Side-chain swaps in a minibinder against a DUF86 domain-containing protein

The target was a DUF86 domain-containing protein, with this sequence: MYFVDREELTLKLAYINQLSQVLEESEGYALERIAHMLIESVVDVGNMIIDGFIMRDPGSYKDVLDILEMEQVIPAQDAQMMRNTLYLRQWFVRDYININHNEVKRVFMENIASYKQFKANVDAFIENELGPVSAFGKGGKVEEV

The starting design was a minibinder of 63 residues: QLSKEDVLSYFHYLLSEYEESKSKKIKNFYRNLLRNPDFIKILKSKLKEKLYQRIMEKINEAQ

This is the structural model for those sequences.
């Protein structure tokens, strides 16, 4: 058993990166889905890192981001930018009948750099703690002869 | 040669087997592996101090 499911981690980081690239061009229900999944996927990866590195247990989505900041998985600026988007989750999950899409776009575009940097920050943290990922490993598969 | 990832992953394996075991005999076996002095020396030598201390807290909680 590995300290983290490397395949799941790789897939979710790629997913976050892909969603962050297309958010600006998205509208309507696609925008809702992309914004919602950016929040959920970052928190999911955050929980994977927290468990794998035996960090304290989070009590909320905000607490996941607070832990990632305190443990220097992400910079303080990025943690704050992500926290600025968290209140929108309530809209996507509970108050979804008349979501203000202009406000969703505005808030995410103001903070999107944090989501675009997340994969690189997580990859750098793991490398700093555990050393380089093998070229023969998984996730970041490289052809080798 | 053991990588840092291998050492951390082996700790998670041993702890998972300890926590999931329903037999006292098997549970004690994994607790003893977790507390093996040679393993603890490897953890300390390979992993950063903060991570090592958190691992030791988990090992000490495995009563």

The site included the target's first residues, Met1, Tyr2, Phe3 and Arg6, a largely hydrophobic stretch from Gly52 to Ile54, and Glu71, Asn128, Glu129 and Leu130. The binder met it with its first and fourth helices and a loop. Nothing was measured in a lab: the structures and outcomes were all computed predictions. Each round made one or more swaps in the best design so far, called the template, and was judged against it.

Round 1. With histidine in place of the binder's Arg54, predicted binding was far weaker. From the fourth helix, arginine had hydrogen-bonded to the backbone of target Phe53 and Ile54, rested against Ile54 and formed a salt bridge with Glu71. The variant could not be placed reliably on the target. Histidine, shorter and mostly uncharged, probably could not span those partners.

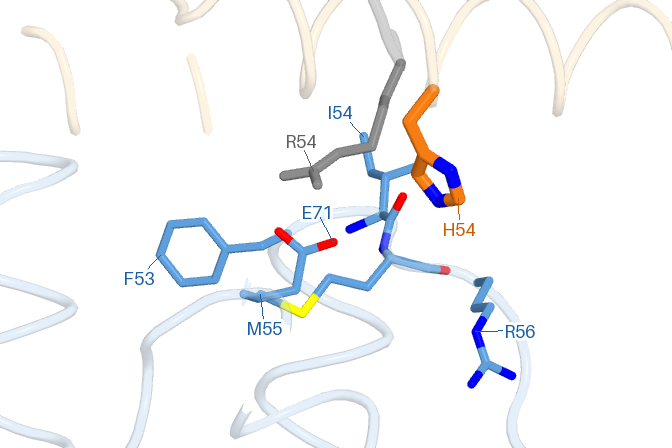
Histidine (orange) in place of binder Arg54 (gray), laid onto the template's pose, with target Phe53, Ile54 and Glu71 in blue. Throughout, dashed lines are the polar contacts of just the one model drawn; the text follows the consensus of the predictions, so the two can differ.

Round 2. Threonine in place of the binder's Glu5 left predicted binding about the same. In the first helix, glutamate had touched target Phe3 and Leu130 and paired with the charge of Arg6. Threonine kept only Phe3, while binder Arg54 gained a contact with target Met55. The salt bridge therefore seemed dispensable, but the swap was not kept.

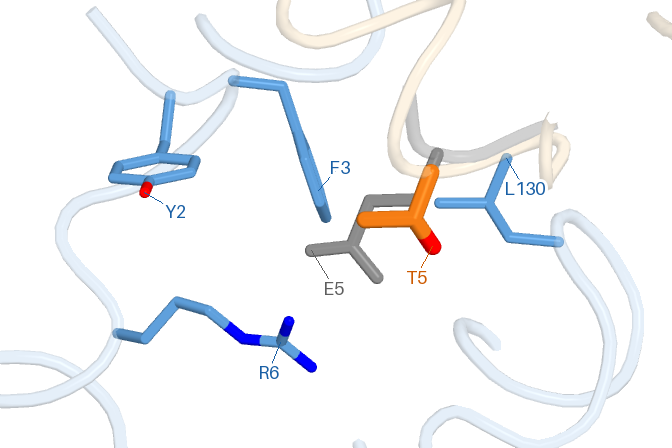
Threonine in place of binder Glu5, with target Tyr2, Phe3, Arg6 and Leu130.

Round 3. Isoleucine in place of Ser9, in the binder's first helix, weakened predicted binding. Serine had lain against target Tyr2 and hydrogen-bonded to the backbone of Phe3, whereas isoleucine simply leaned on Phe3. Binder His12 picked up target Tyr2, and binder Leu8 lost target Leu130. A hydrocarbon side chain cannot make that hydrogen bond, which may explain the decline.

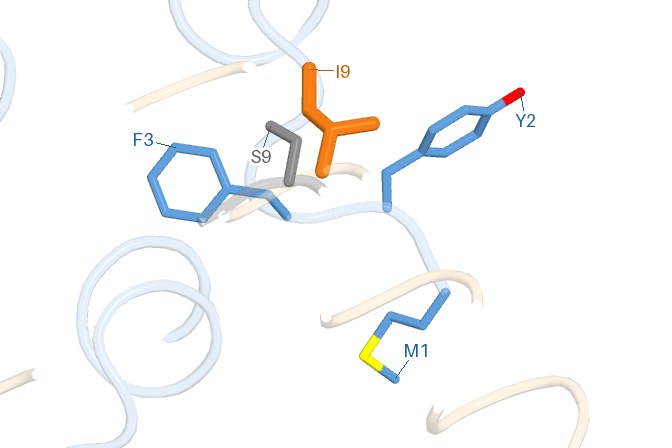
Isoleucine in place of binder Ser9, beside target Met1, Tyr2 and Phe3.

Round 4. With phenylalanine in place of its Arg54, the design was expected to be a far weaker binder. No dependable bound arrangement emerged. The ring offered hydrophobic surface, but neither arginine's hydrogen bonds to the target backbone nor a charge for target Glu71, suggesting that bulk alone was insufficient here.

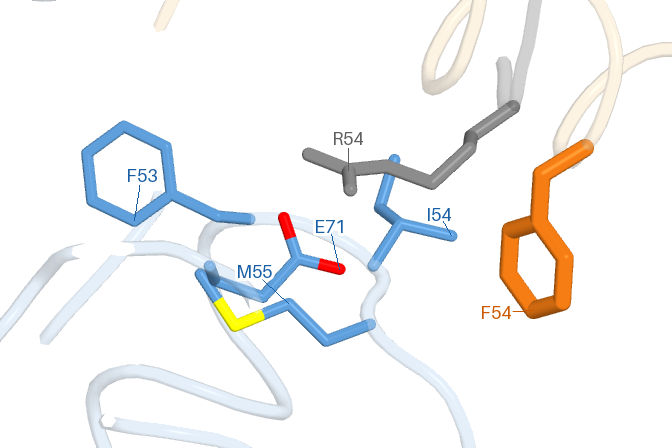
Phenylalanine in place of binder Arg54, laid onto the template's pose, with target Phe53, Ile54 and Glu71.

Round 5. Tyrosine in place of Lys48, in a binder loop, made predicted binding much weaker. Lysine had hydrogen-bonded to target Asn128, including its backbone, and lain along Glu129 in a salt bridge. The variant's position on the target was uncertain. A rigid, neutral ring was probably a poor substitute for a flexible positive side chain beside that acid.

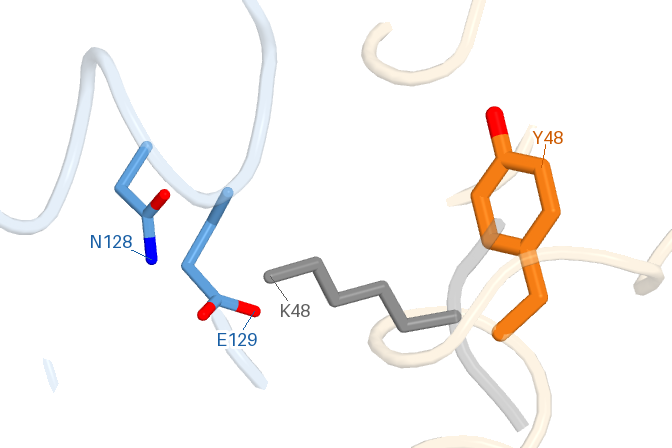
Tyrosine in place of binder Lys48, with target Asn128 and Glu129.

Round 6. The binder received asparagine in place of Ser9 and leucine in place of Tyr10, and predicted binding was stronger. Asparagine, also small and polar, preserved serine's contact with target Tyr2 and its hydrogen bond to the Phe3 backbone. The neighbouring position in the first helix had no lasting target contact before or after. Neither swap was tested alone, so neither could take the credit. Both entered the template, which until then had been the starting design.

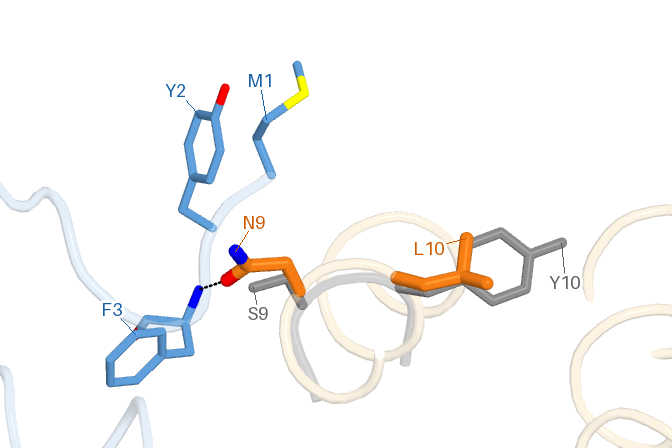
Asparagine and leucine in place of binder Ser9 and Tyr10, with target Met1, Tyr2 and Phe3.

Round 7. Tyrosine in place of Phe29, in the binder's second helix, strengthened predicted binding. The swap added only a hydroxyl group, and neither ring made steady contact with the target, so the contacts did not explain the gain. Tyr29 was carried forward.

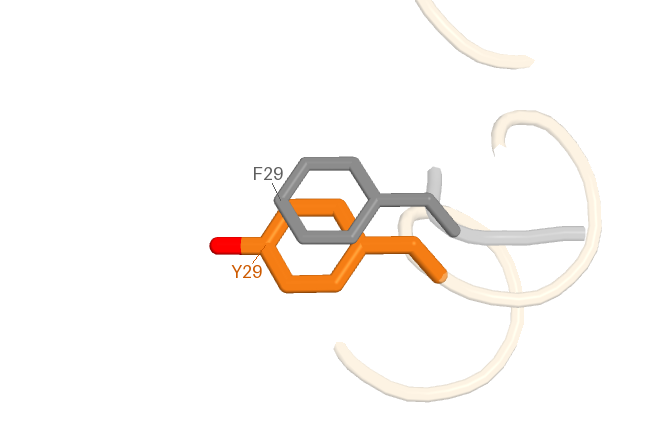
Tyrosine in place of binder Phe29, with no target residue near enough to draw.

Round 8. With aspartate in place of Lys48 and glycine in place of Leu51, the design was expected to be a much weaker binder. Lysine had engaged target Asn128 and Glu129, and leucine had rested on target Phe53; the variant had no trustworthy placement. Aspartate may have repelled Glu129, while glycine removed a hydrophobic side chain and may have loosened the fourth helix. Their effects could not be separated, and both were dropped.

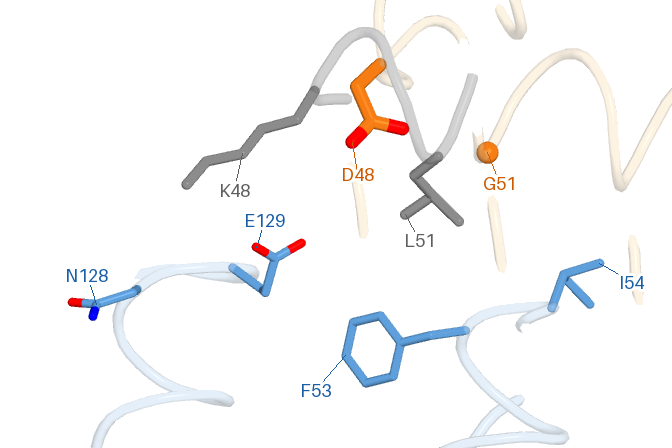
Aspartate and glycine in place of binder Lys48 and Leu51, with target Phe53, Ile54, Asn128 and Glu129.

Round 9. Lysine in place of the binder's Asn60 gave weaker predicted binding. The swap added a positive charge near the end of the fourth helix, but neither residue consistently reached the target. The contacts offered no explanation, and asparagine stayed.

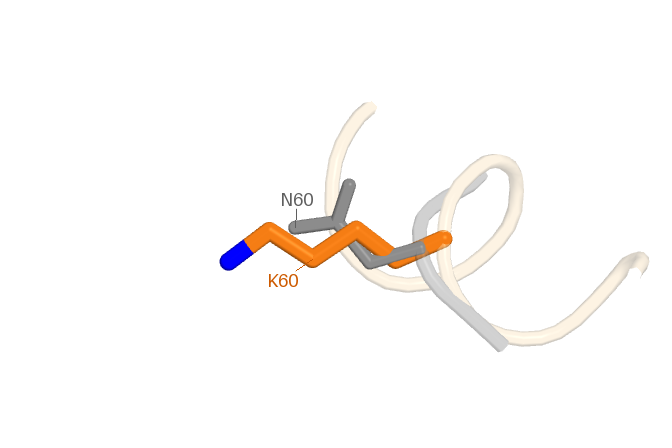
Lysine in place of binder Asn60, with no target residue close enough to show.

Round 10. When histidine stood in place of the binder's Leu51, predicted binding was weaker. Histidine still met target Phe53, as leucine had. Elsewhere, binder Glu5 gained packing against target Arg6 but lost Leu130, and binder Asn9 lost target Tyr2. The more polar ring may have suited this hydrophobic spot less well and unsettled the first helix's fit. The template kept leucine.

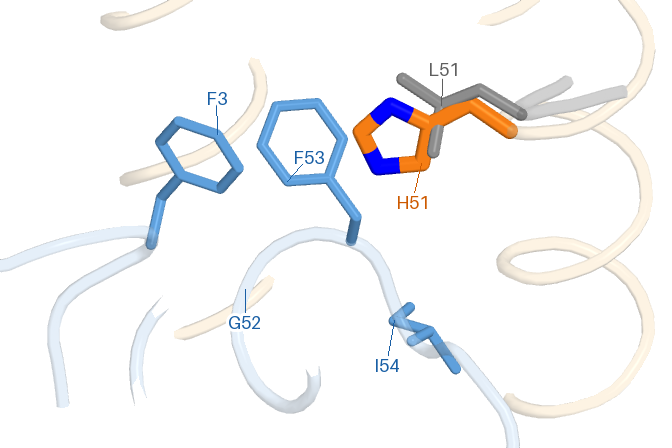
Histidine in place of binder Leu51, with target Phe3, Gly52, Phe53 and Ile54.

Round 11. Asparagine in place of Gln1, at the binder's tip, made no real difference to predicted binding. Glutamine had touched Val145, the last target residue, while the shorter amide found no regular partner. That contact between chain ends apparently mattered little, and the template was unchanged.

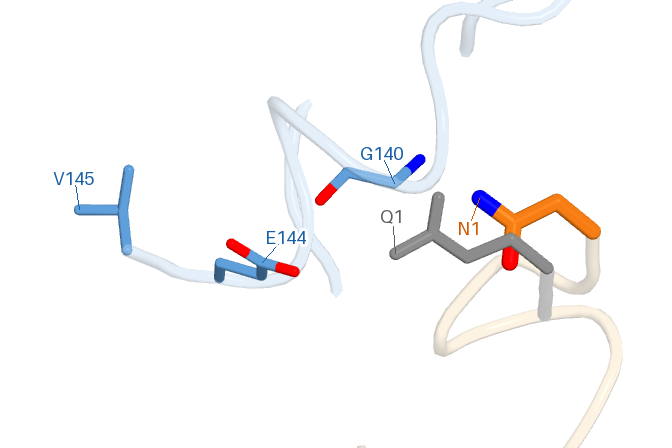
Asparagine in place of binder Gln1, with target Gly140, Glu144 and Val145.

Round 12. Alanine in place of the binder's Lys4, together with glutamate in place of its Arg54, left predicted binding far weaker. Lysine had lain against target Leu130, and arginine had linked target Phe53, Ile54 and Glu71. The variant could not be positioned with confidence. Putting a negative charge opposite Glu71 was a plausible cause, consistent with the earlier losses of arginine, though alanine may have contributed. Neither swap was kept.

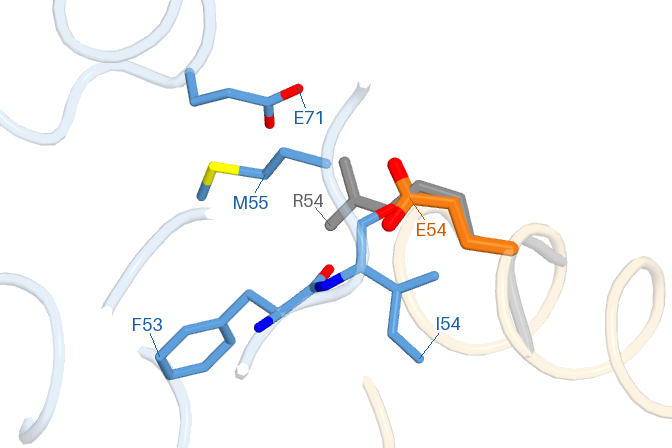
Glutamate in place of binder Arg54, laid onto the template's pose, with target Phe53, Ile54 and Glu71.

Round 13. With histidine in place of the binder's Gln1, predicted binding was essentially unchanged. The contact with target Val145 gave way to a glancing touch on Glu143. Again this end of the binder seemed to contribute little, and glutamine remained.

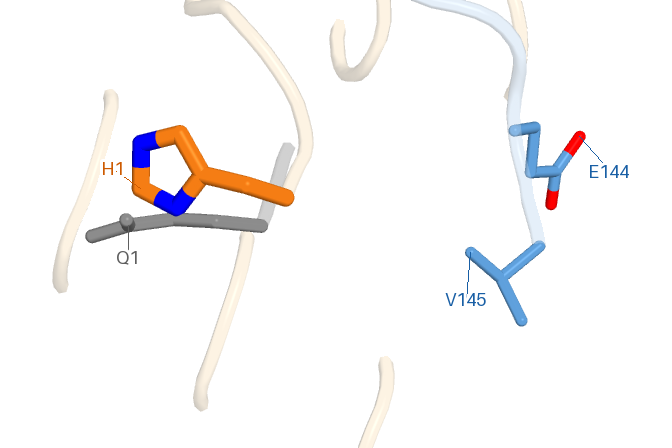
Histidine in place of binder Gln1, with target Glu144 and Val145.

Round 14. Methionine in place of Ile55, in the binder's fourth helix, produced a design expected to be a stronger binder. Like isoleucine, methionine sat against target Ile54, and now binder Leu51 reached that residue too. The longer, unbranched side chain may have let the hydrophobic groups settle together more closely. This design became the template.

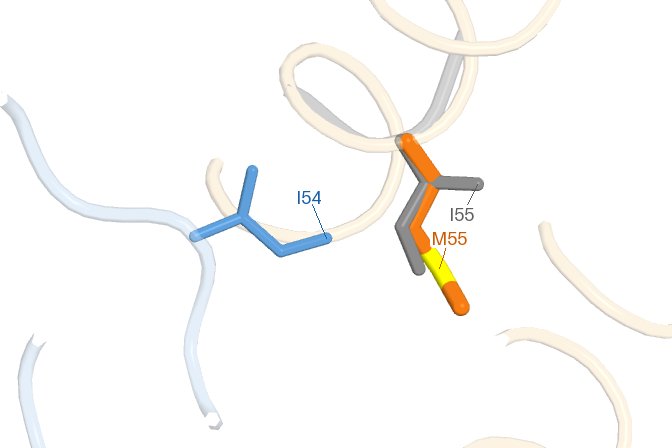
Methionine in place of binder Ile55, beside target Ile54.

Round 15. The binder took glutamate in place of Asp6 and isoleucine in place of Leu33, and predicted binding stayed about level. Neither original residue had a steady target partner. Glutamate, in the first helix, just grazed target Gly137, while isoleucine, in the second, stayed out of the interface. Binder Met55 lost its contact with target Ile54 at no evident net cost, a caution against reading too much into one contact. The pair was not adopted.

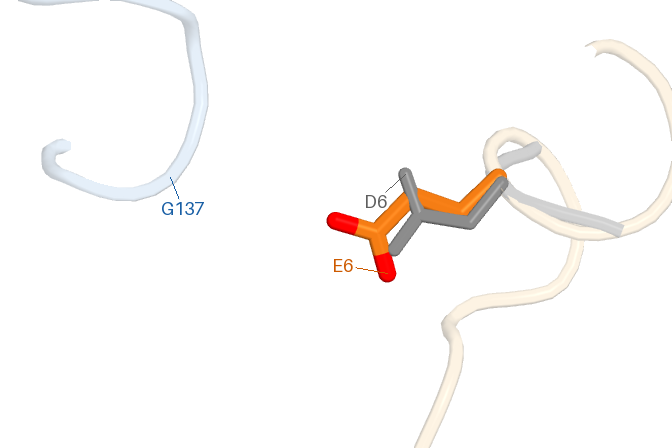
Glutamate in place of binder Asp6, with target Gly137.

Round 16. Tyrosine in place of His12, in the binder's first helix, made predicted binding far weaker. Histidine had nestled against target Phe3 and Gly52 and hydrogen-bonded to the Gly52 backbone. Tyrosine kept these contacts, adding target Tyr2 and a hydrogen bond to the Asp51 backbone. However, binder Glu5, Leu8 and Phe11 lost target Leu130, Phe53 and Ile54, respectively. The larger ring may have levered the helix away from its hydrophobic partners, outweighing the local gains. Histidine was retained.

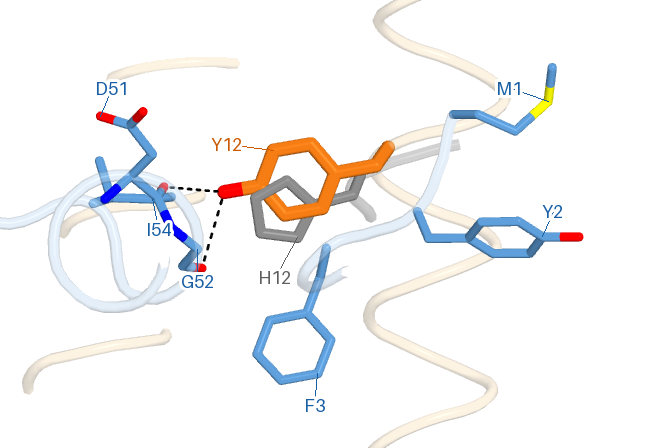
Tyrosine in place of binder His12, with target Tyr2, Phe3, Asp51, Gly52 and Ile54.

Round 17. Serine in place of Asp38, in the binder's third helix, left predicted binding much as it was. Neither residue held a contact with the target, so losing this negative charge apparently mattered little. The swap was not carried forward.

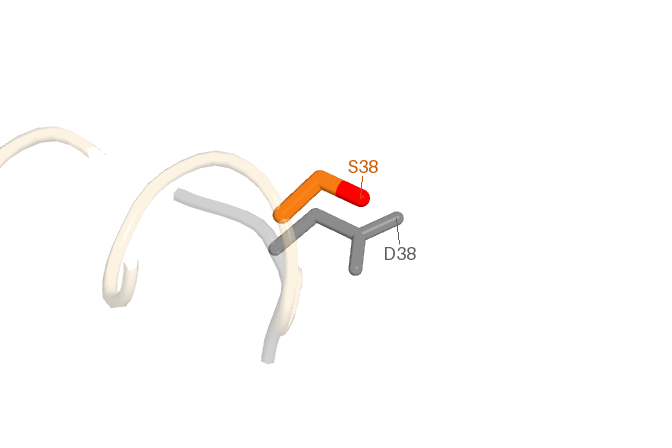
Serine in place of binder Asp38, with no target residue near enough to appear.

The best design overall came from round 14, and its predicted binding was far stronger than that of the start, with a confidently modelled interface. It carried asparagine in place of Ser9, leucine in place of Tyr10, tyrosine in place of Phe29 and methionine in place of Ile55.

Its sequence was: QLSKEDVLNLFHYLLSEYEESKSKKIKNYYRNLLRNPDFIKILKSKLKEKLYQRMMEKINEAQ

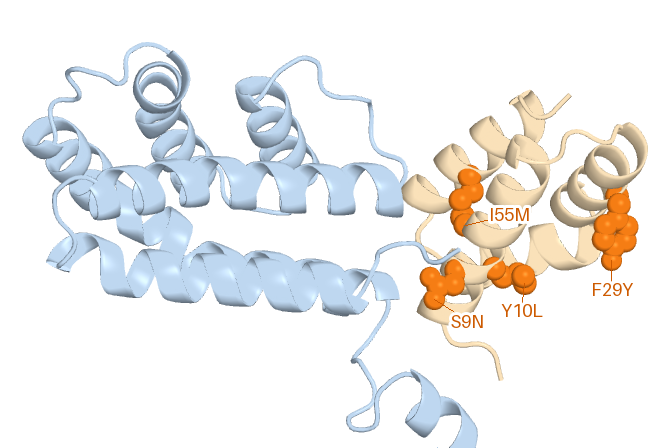
The whole final complex, with the target pale blue, the binder pale orange and the side chains that differ from the start as orange spheres.

So what did this target want from a binder? The predictions favored long, positive side chains at binder positions 54 and 48: arginine to reach target Glu71 and the backbone of Phe53 and Ile54, and lysine to meet target Asn128 and Glu129. They also favored hydrophobic cover for target Phe53 and Ile54, supplied by binder Leu8, Phe11, Leu51 and Met55. Along the binder's first helix, they preferred a small polar residue at position 9, able to hydrogen-bond to the backbone of target Phe3, and histidine at position 12 against target Gly52. Binder Leu10 and Tyr29 belonged to the favored design without steadily touching the target, while positions 1, 5, 6, 33 and 38 tolerated the swaps tried.

The predictions argued against replacing binder Arg54 or Lys48 with aromatic or acidic residues, and against isoleucine at position 9, histidine at 51 and, for unexplained reasons, lysine at 60. They also strongly disfavored tyrosine at position 12, where new local contacts came with a loss of packing along the rest of the helix.